# Minibinder design against an actinomycete FAD binding domain-containing protein

This site on an FAD binding domain-containing protein from Actinomycetes poses a mixed chemical problem. It offers an exposed strand edge with backbone groups to pair, positively charged arginines, and a nonpolar patch that a partner must cover without burying stray charges. All structures here, and all verdicts on whether binding rises, falls or holds, are computed rather than measured.

Target sequence: GDLPPALLALEATVLLVSVRGEREVPLADYFTGYRETVREPDELIRAVRVPLPSPPLVAFHKVAKRRFDDISGVAIGFALDVVDGTVRRPRIGLGGVAATPIRAVATEAALEGRPWNEETVAAAAAVLREEGTPIDDMRASAAYRSAMLGNALLRFAWEAEVPDE

Starting binder, 78 residues: MAEFEFPDDDDLEIVEWDPDATYMEAHLDVKEDDDGDPIYYVTIYIKGKVRVFRIDPDNVDEQIFEIAAEVLIYLARR

Structure prediction before any mutation:
Amino acid sequence: GDLPPALLALEATVLLVSVRGEREVPLADYFTGYRETVREPDELIRAVRVPLPSPPLVAFHKVAKRRFDDISGVAIGFALDVVDGTVRRPRIGLGGVAATPIRAVATEAALEGRPWNEETVAAAAAVLREEGTPIDDMRASAAYRSAMLGNALLRFAWEAEVPDE
Amino acid sequence: MAEFEFPDDDDLEIVEWDPDATYMEAHLDVKEDDDGDPIYYVTIYIKGKVRVFRIDPDNVDEQIFEIAAEVLIYLARR
């Protein structure tokens, strides 16, 4: 199914239930491939949980292509904290750039522990443009989506009023 | 994408404040109507508030994720 990347950024978990009992799976581990998940045929999704407290800086962006009022573009969730000018616990969820929703782990690493400023954001945006894999059936759309990812991070930082150096 | 709108709270049980909550949750429930037919709900639990959304039994998994994303993100921005 279509899973919003924002839930990945908020570190959501999925509670699965069956006659055998319940298990809770991090959303980051839930999808295993195109239309494939860890859910067994006899399990139901009982709940989707988001941990509290919520991160102080959060944003969600969707760039949709109109084909039939469906979501058919790039979706991005951002969540992070800034403590004494330093990025803490950046989490970035991506949709529309791979067979599954994914965490932008390389971009997260580029942000973690770095000063929250324009230089860091520009470097992380360059990393983000290379994250994910093109979907083979829309090569031109894949290049467009990669560009939109980088611009979304720049927008997030601008809207969060990141200081100049 | 079309934004998800909150319905009225006309069928909701008012939930007391839970100061110990460590998560927000979108929870699947199933009840029967007066004729014994199943009705599917997604219930949002967040800090002593409950919101209930009746859903289509087709493609329940996708709907719970969609509702969770729209509602929980909206509430998390607060």

The binder's first strand pairs with target R46, V48 and V50, while its helix sets F65 among target V14, L27, Y30, I45 and V48. Each design mutates the baseline, the best binder so far, and its mutations are kept only if it becomes the new baseline.

## E25→Y and H27→W

The predicted effect of E25→Y with H27→W is weaker binding. Both aromatic rings lie along the binder's strand against target A47, but position 25 loses its salt bridge to target R49 and position 27 its hydrogen bond to target R46. The added packing apparently does not repay these losses.

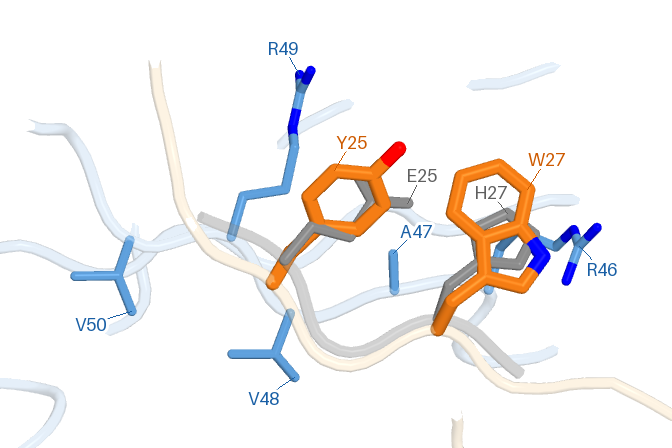
E25→Y and H27→W beside target R46, A47 and R49, with old side chains gray, new ones orange and target residues blue. Dashes in these pictures mark polar contacts in a single prediction; the text follows the consensus of the predictions, so the two can differ.

## H27→R and A69→E

Under H27→R and A69→E, predicted affinity goes up, making this the baseline. On the helix, E69 reaches target P4 while keeping alanine's contact with L7. Binder R27 gains target A47 but trades a hydrogen bond to target R46 for a nearby like charge. Broader packing may outweigh that repulsion, though neither mutation is isolated.

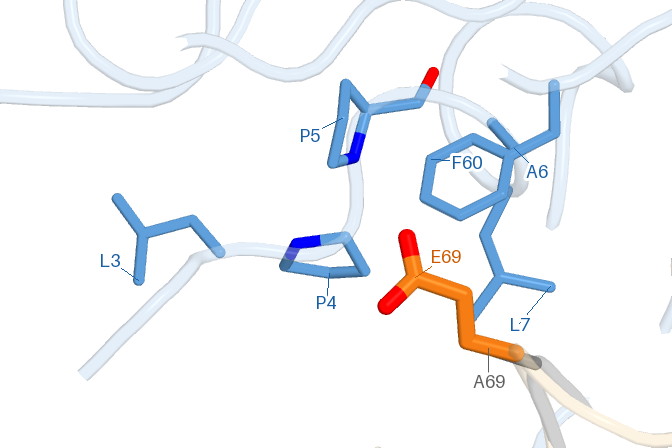
A69→E near target P4, A6 and L7.

## Y23→W and A76→R

With Y23→W and A76→R, modelled affinity shows no real departure from the baseline. Binder W23 still rests on target R49 but lacks tyrosine's hydrogen bond. On the helix, R76 reaches target V58 and F60, where alanine only grazed S54. The gain and loss may cancel.

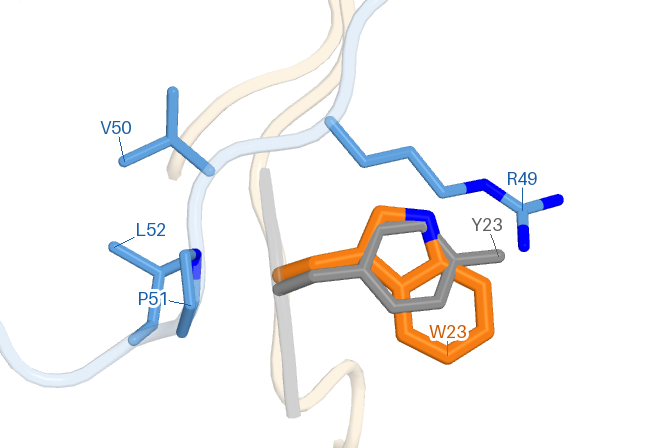
Y23→W near target R49, V50 and P51.

## E25→Y and I64→K

Here E25→Y with I64→K sharply lowers predicted binding. No reliable complex emerges, so the new contacts are unknown. The mutations remove the salt bridge to target R49 and put a charge where isoleucine covered target I45. Since Y25 still allowed a complex earlier, the lysine is the likelier cause.

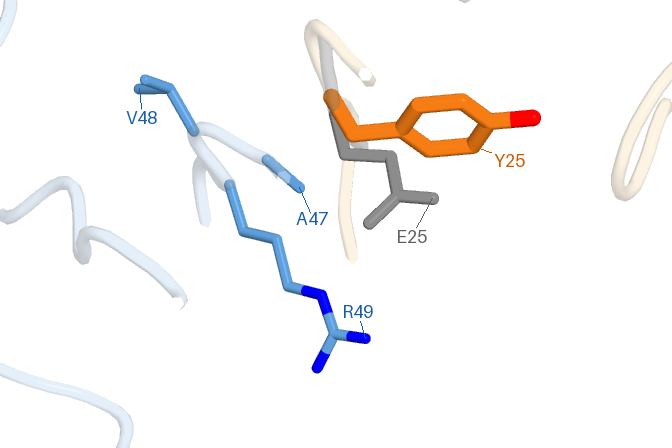
E25→Y beside target A47, V48 and R49.

## Y23→V, M24→L, R27→D and A68→V

Swapping in Y23→V, M24→L, R27→D and A68→V is expected to leave a weaker binder. Binder D27 forms a salt bridge with target R46, but neighbouring D29 loses its own. On the same strand, V23 cannot hydrogen-bond to target R49, and L24 gives up side-chain packing on target V50. Helix residue V68 adds target L7, yet neither this nor the new charge pair rescues the set.

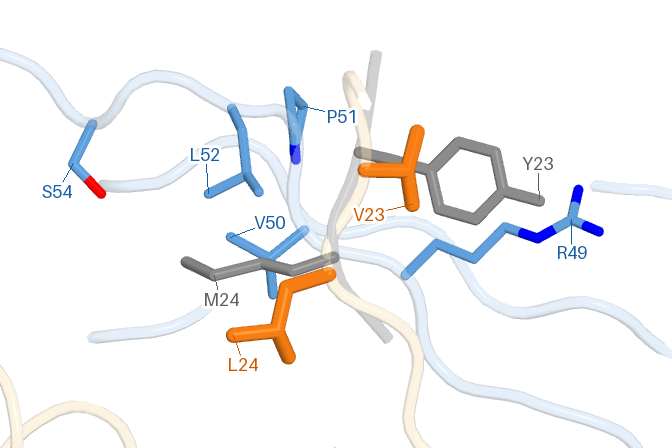
M24→L and Y23→V near target R49, V50 and L52.

## E25→K and L72→K

The predicted affinity conferred by E25→K and L72→K trails the baseline badly. The complex is too uncertain to read contacts from. One lysine replaces the acid facing target R49, and the other replaces a leucine covering target V50, so repulsion and a buried charge are both plausible causes.

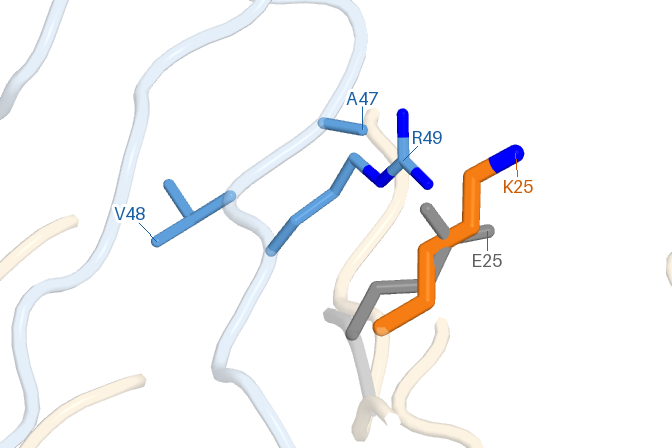
E25→K beside target A47, V48 and R49.

## Y23→K and F65→Y

Y23→K with F65→Y is predicted to make binding much weaker. Binder K23 brings a positive charge close to target R49. Where phenylalanine touched target V14, L27, Y30, F31, I45 and V48, tyrosine keeps only I45 and picks up P4. Its hydroxyl may fit poorly in this nonpolar pocket, although the lysine could share the blame.

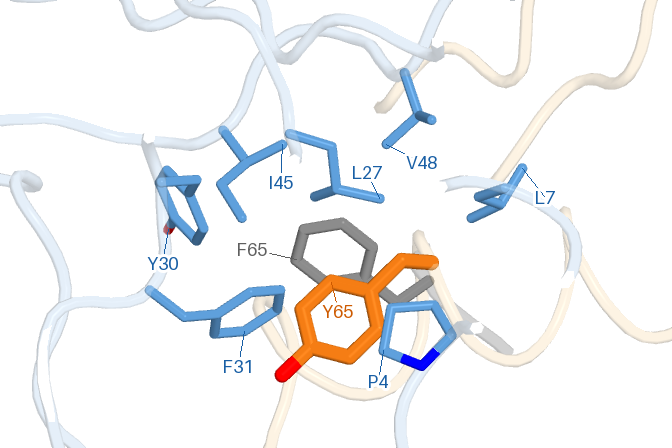
F65→Y among target P4, L27, Y30, F31, I45 and V48.

## L28→Q and D61→T

Under L28→Q and D61→T, computed affinity goes down. Binder Q28 preserves the strand pairing and adds a hydrogen bond to the backbone of target I45. On the helix, T61 still touches that isoleucine but loses aspartate's packing and salt bridge with target R39. That loss may matter, despite a new salt bridge between binder E70 and target K62.

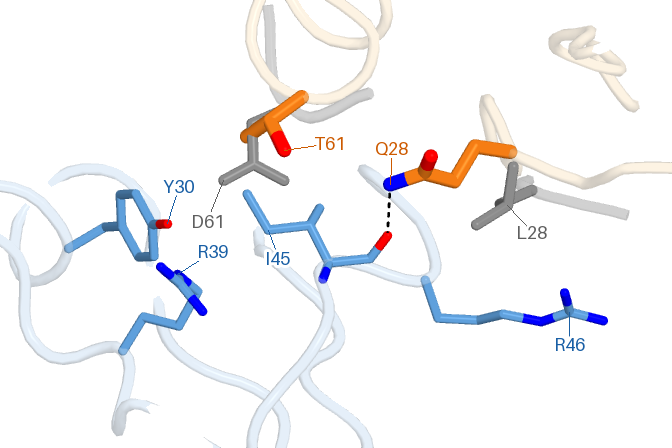
L28→Q and D61→T near target R39, I45 and R46.

## D61→E and L72→V

For D61→E with L72→V, the affinity prediction is an improvement, and both join the baseline. The longer acid keeps the contacts with target R39 and I45. The smaller V72 meets target L7 and L10 instead of V50, and binder I64 gains target A47 and V48. The helix may sit more snugly as a result of either change.

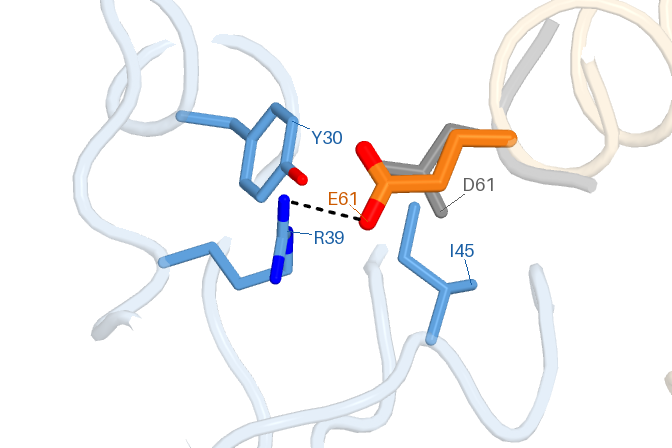
D61→E near target Y30, R39 and I45.

## D29→W and E61→W

Here D29→W with E61→W keeps predicted binding steady. The salt bridges to target R46 and R39 both disappear. Binder W29 finds no lasting partner, but W61 lies against target R39, L44 and I45, suggesting that broad packing can stand in for a charge pair here.

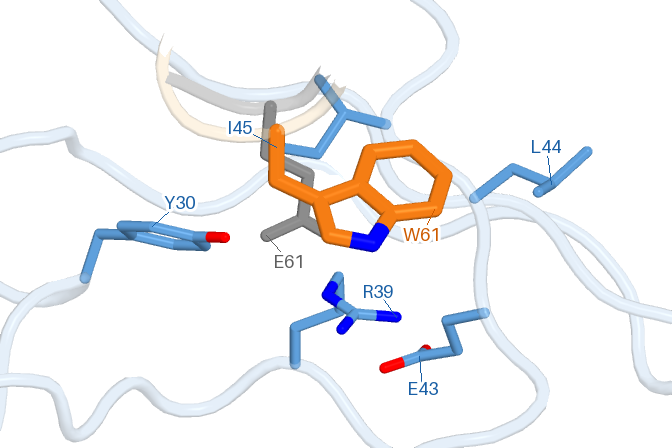
E61→W near target R39, L44 and I45.

## E25→T and R77→F

Swapping in E25→T and R77→F should, by prediction, give an equally good binder. Binder T25 touches target R49 without a salt bridge. At the helix end, where arginine only brushed target F60, phenylalanine contacts A6, L10, V58, A59 and F60. Either the bridge is dispensable or the new nonpolar contact offsets its loss.

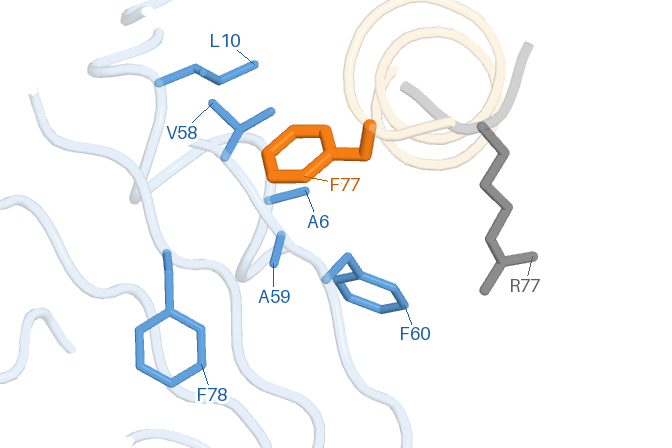
R77→F near target A6, L10, V58 and F60, with the old binder laid onto the new pose.

## T22→D, Y74→E, L75→Y and A76→L

The modelled affinity conferred by T22→D, Y74→E, L75→Y and A76→L exceeds the baseline's, so all are carried forward. Binder Y75 reaches target L52, which leucine did not, and L76 extends alanine's contact with target F60 to L10 and S54. Binder D22 keeps the backbone hydrogen bond to target L52, while position 74 stays off the interface. Fuller nonpolar coverage by the helix end is the most plausible explanation.

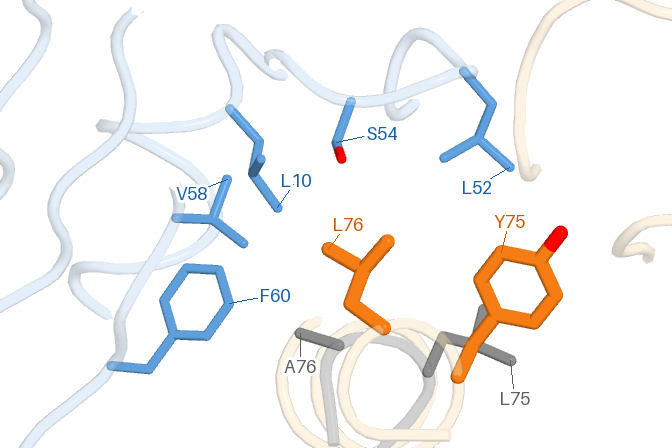
A76→L and L75→Y near target L10, L52, S54 and F60.

## E13→P and D34→E

The expected result of E13→P with D34→E is binding that is neither stronger nor weaker. Both positions lie in binder loops and make no sustained contact with the target before or after.

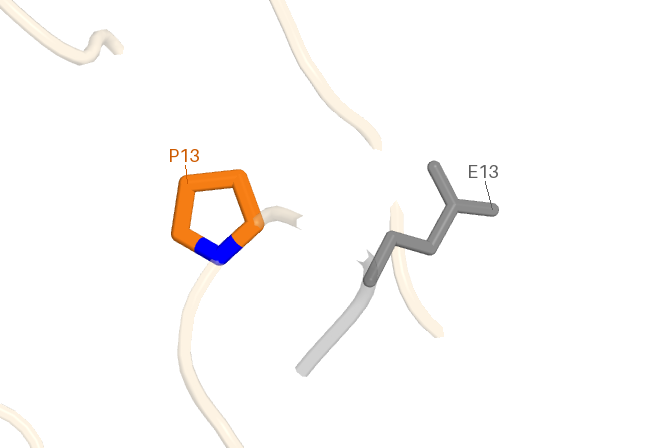
E13→P, with no target residue near enough to draw.

## L28→Q and F65→E

Under L28→Q and F65→E, predicted affinity goes down steeply. Binder Q28 again hydrogen-bonds to the backbone of target I45. Glutamate at 65 abandons phenylalanine's pocket and only skims target L7 and Y30. A carboxylate is costly to bury and probably does most of the harm, though Q28 has also appeared in another design predicted to bind more weakly.

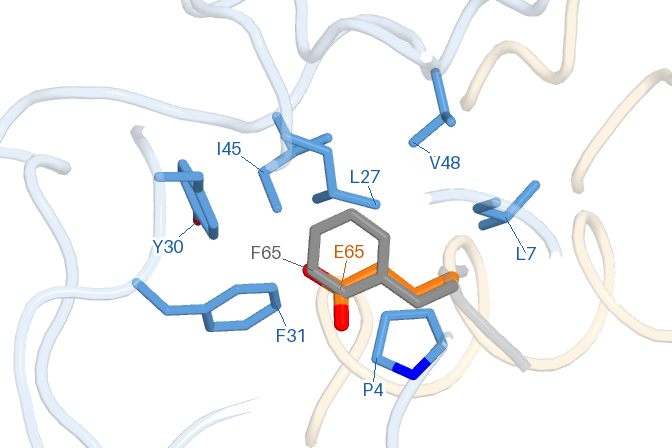
F65→E among target L7, L27, Y30, F31 and V48.

## Y23→E and Q63→N

With Y23→E and Q63→N, computed affinity stays level with the baseline. Binder E23 keeps tyrosine's packing on target R49 and adds a salt bridge, while helix position 63 remains out of contact. The bridge may add little because binder E25 already pairs with that arginine.

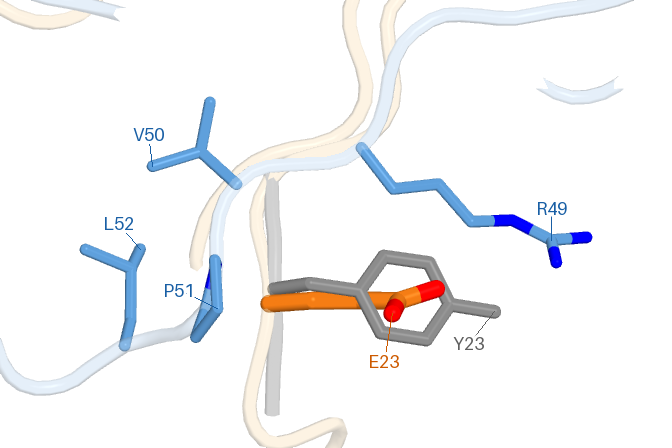
Y23→E near target R49, V50 and P51.

## F65→L and V71→S

Here F65→L with V71→S keeps modelled binding steady. Leucine retains only target F31 from the ring's wide contacts, binder A68 picks up target V48, and position 71 stays clear of the target. The contacts do not explain this tolerance. Set beside tyrosine and glutamate, it suggests that being nonpolar matters more at 65 than being aromatic.

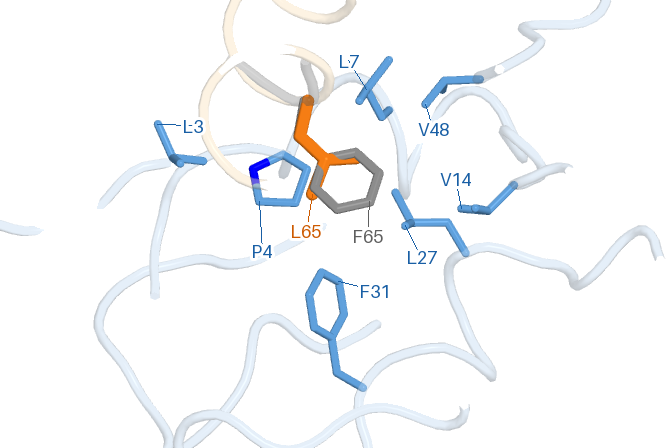
F65→L among target L7, V14, L27, F31 and V48.

## Y23→E and I46→V

Swapping in Y23→E and I46→V is predicted to leave an equally good binder. Binder E23 again forms a salt bridge with target R49. On the binder's second strand, the shorter V46 hardly reaches target L52, which binder K47 also stops touching. These changes may be minor or may offset each other.

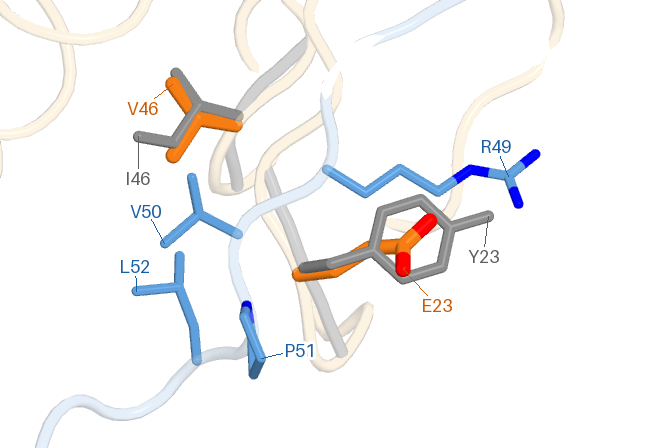
Y23→E and I46→V near target R49 and L52.

## What this target wants from a binder

The best design overall carries T22→D, H27→R, D61→E, A69→E, L72→V, Y74→E, L75→Y and A76→L. It has a confidently modelled interface and is predicted to bind far better than the starting binder.

Final binder: MAEFEFPDDDDLEIVEWDPDADYMEARLDVKEDDDGDPIYYVTIYIKGKVRVFRIDPDNVEEQIFEIAEEVVIEYLRR

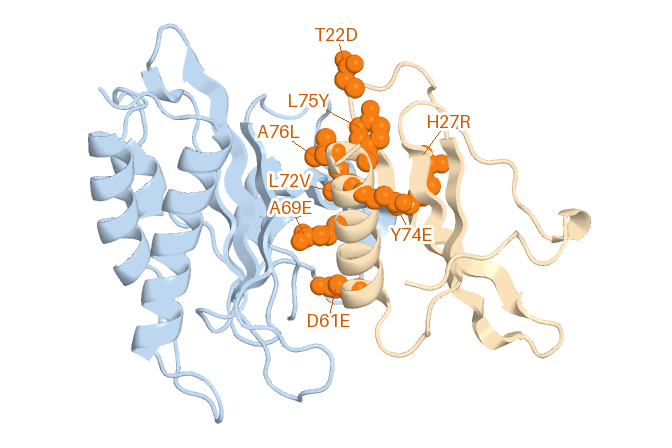
The final complex, with the target pale blue, the binder pale orange and side chains that differ from the start as orange spheres.

The predictions favor a strand whose backbone pairs binder positions 22, 24, 26 and 28 with target L52, V50, V48 and R46. Beside it, they favor a helix with a nonpolar face: I64 on target I45 and V48, phenylalanine or leucine at 65, V72 on target L10, and Y75 and L76 covering target L52 and F60.

At the rim, binder E25 suits target R49 and E61 suits target R39, although threonine at 25 and tryptophan at 61 are tolerated in designs that gain packing. Binder E69 packs against target P4, A6 and L7 and hydrogen-bonds to the backbone there. Extra salt bridges bring no evident predicted gain.

The predictions argue against lysine at binder positions 64 and 72, polar or charged groups at 65, and positive charge at 23 or 25 facing target R49. Each warning comes from paired mutations, so it remains an inference.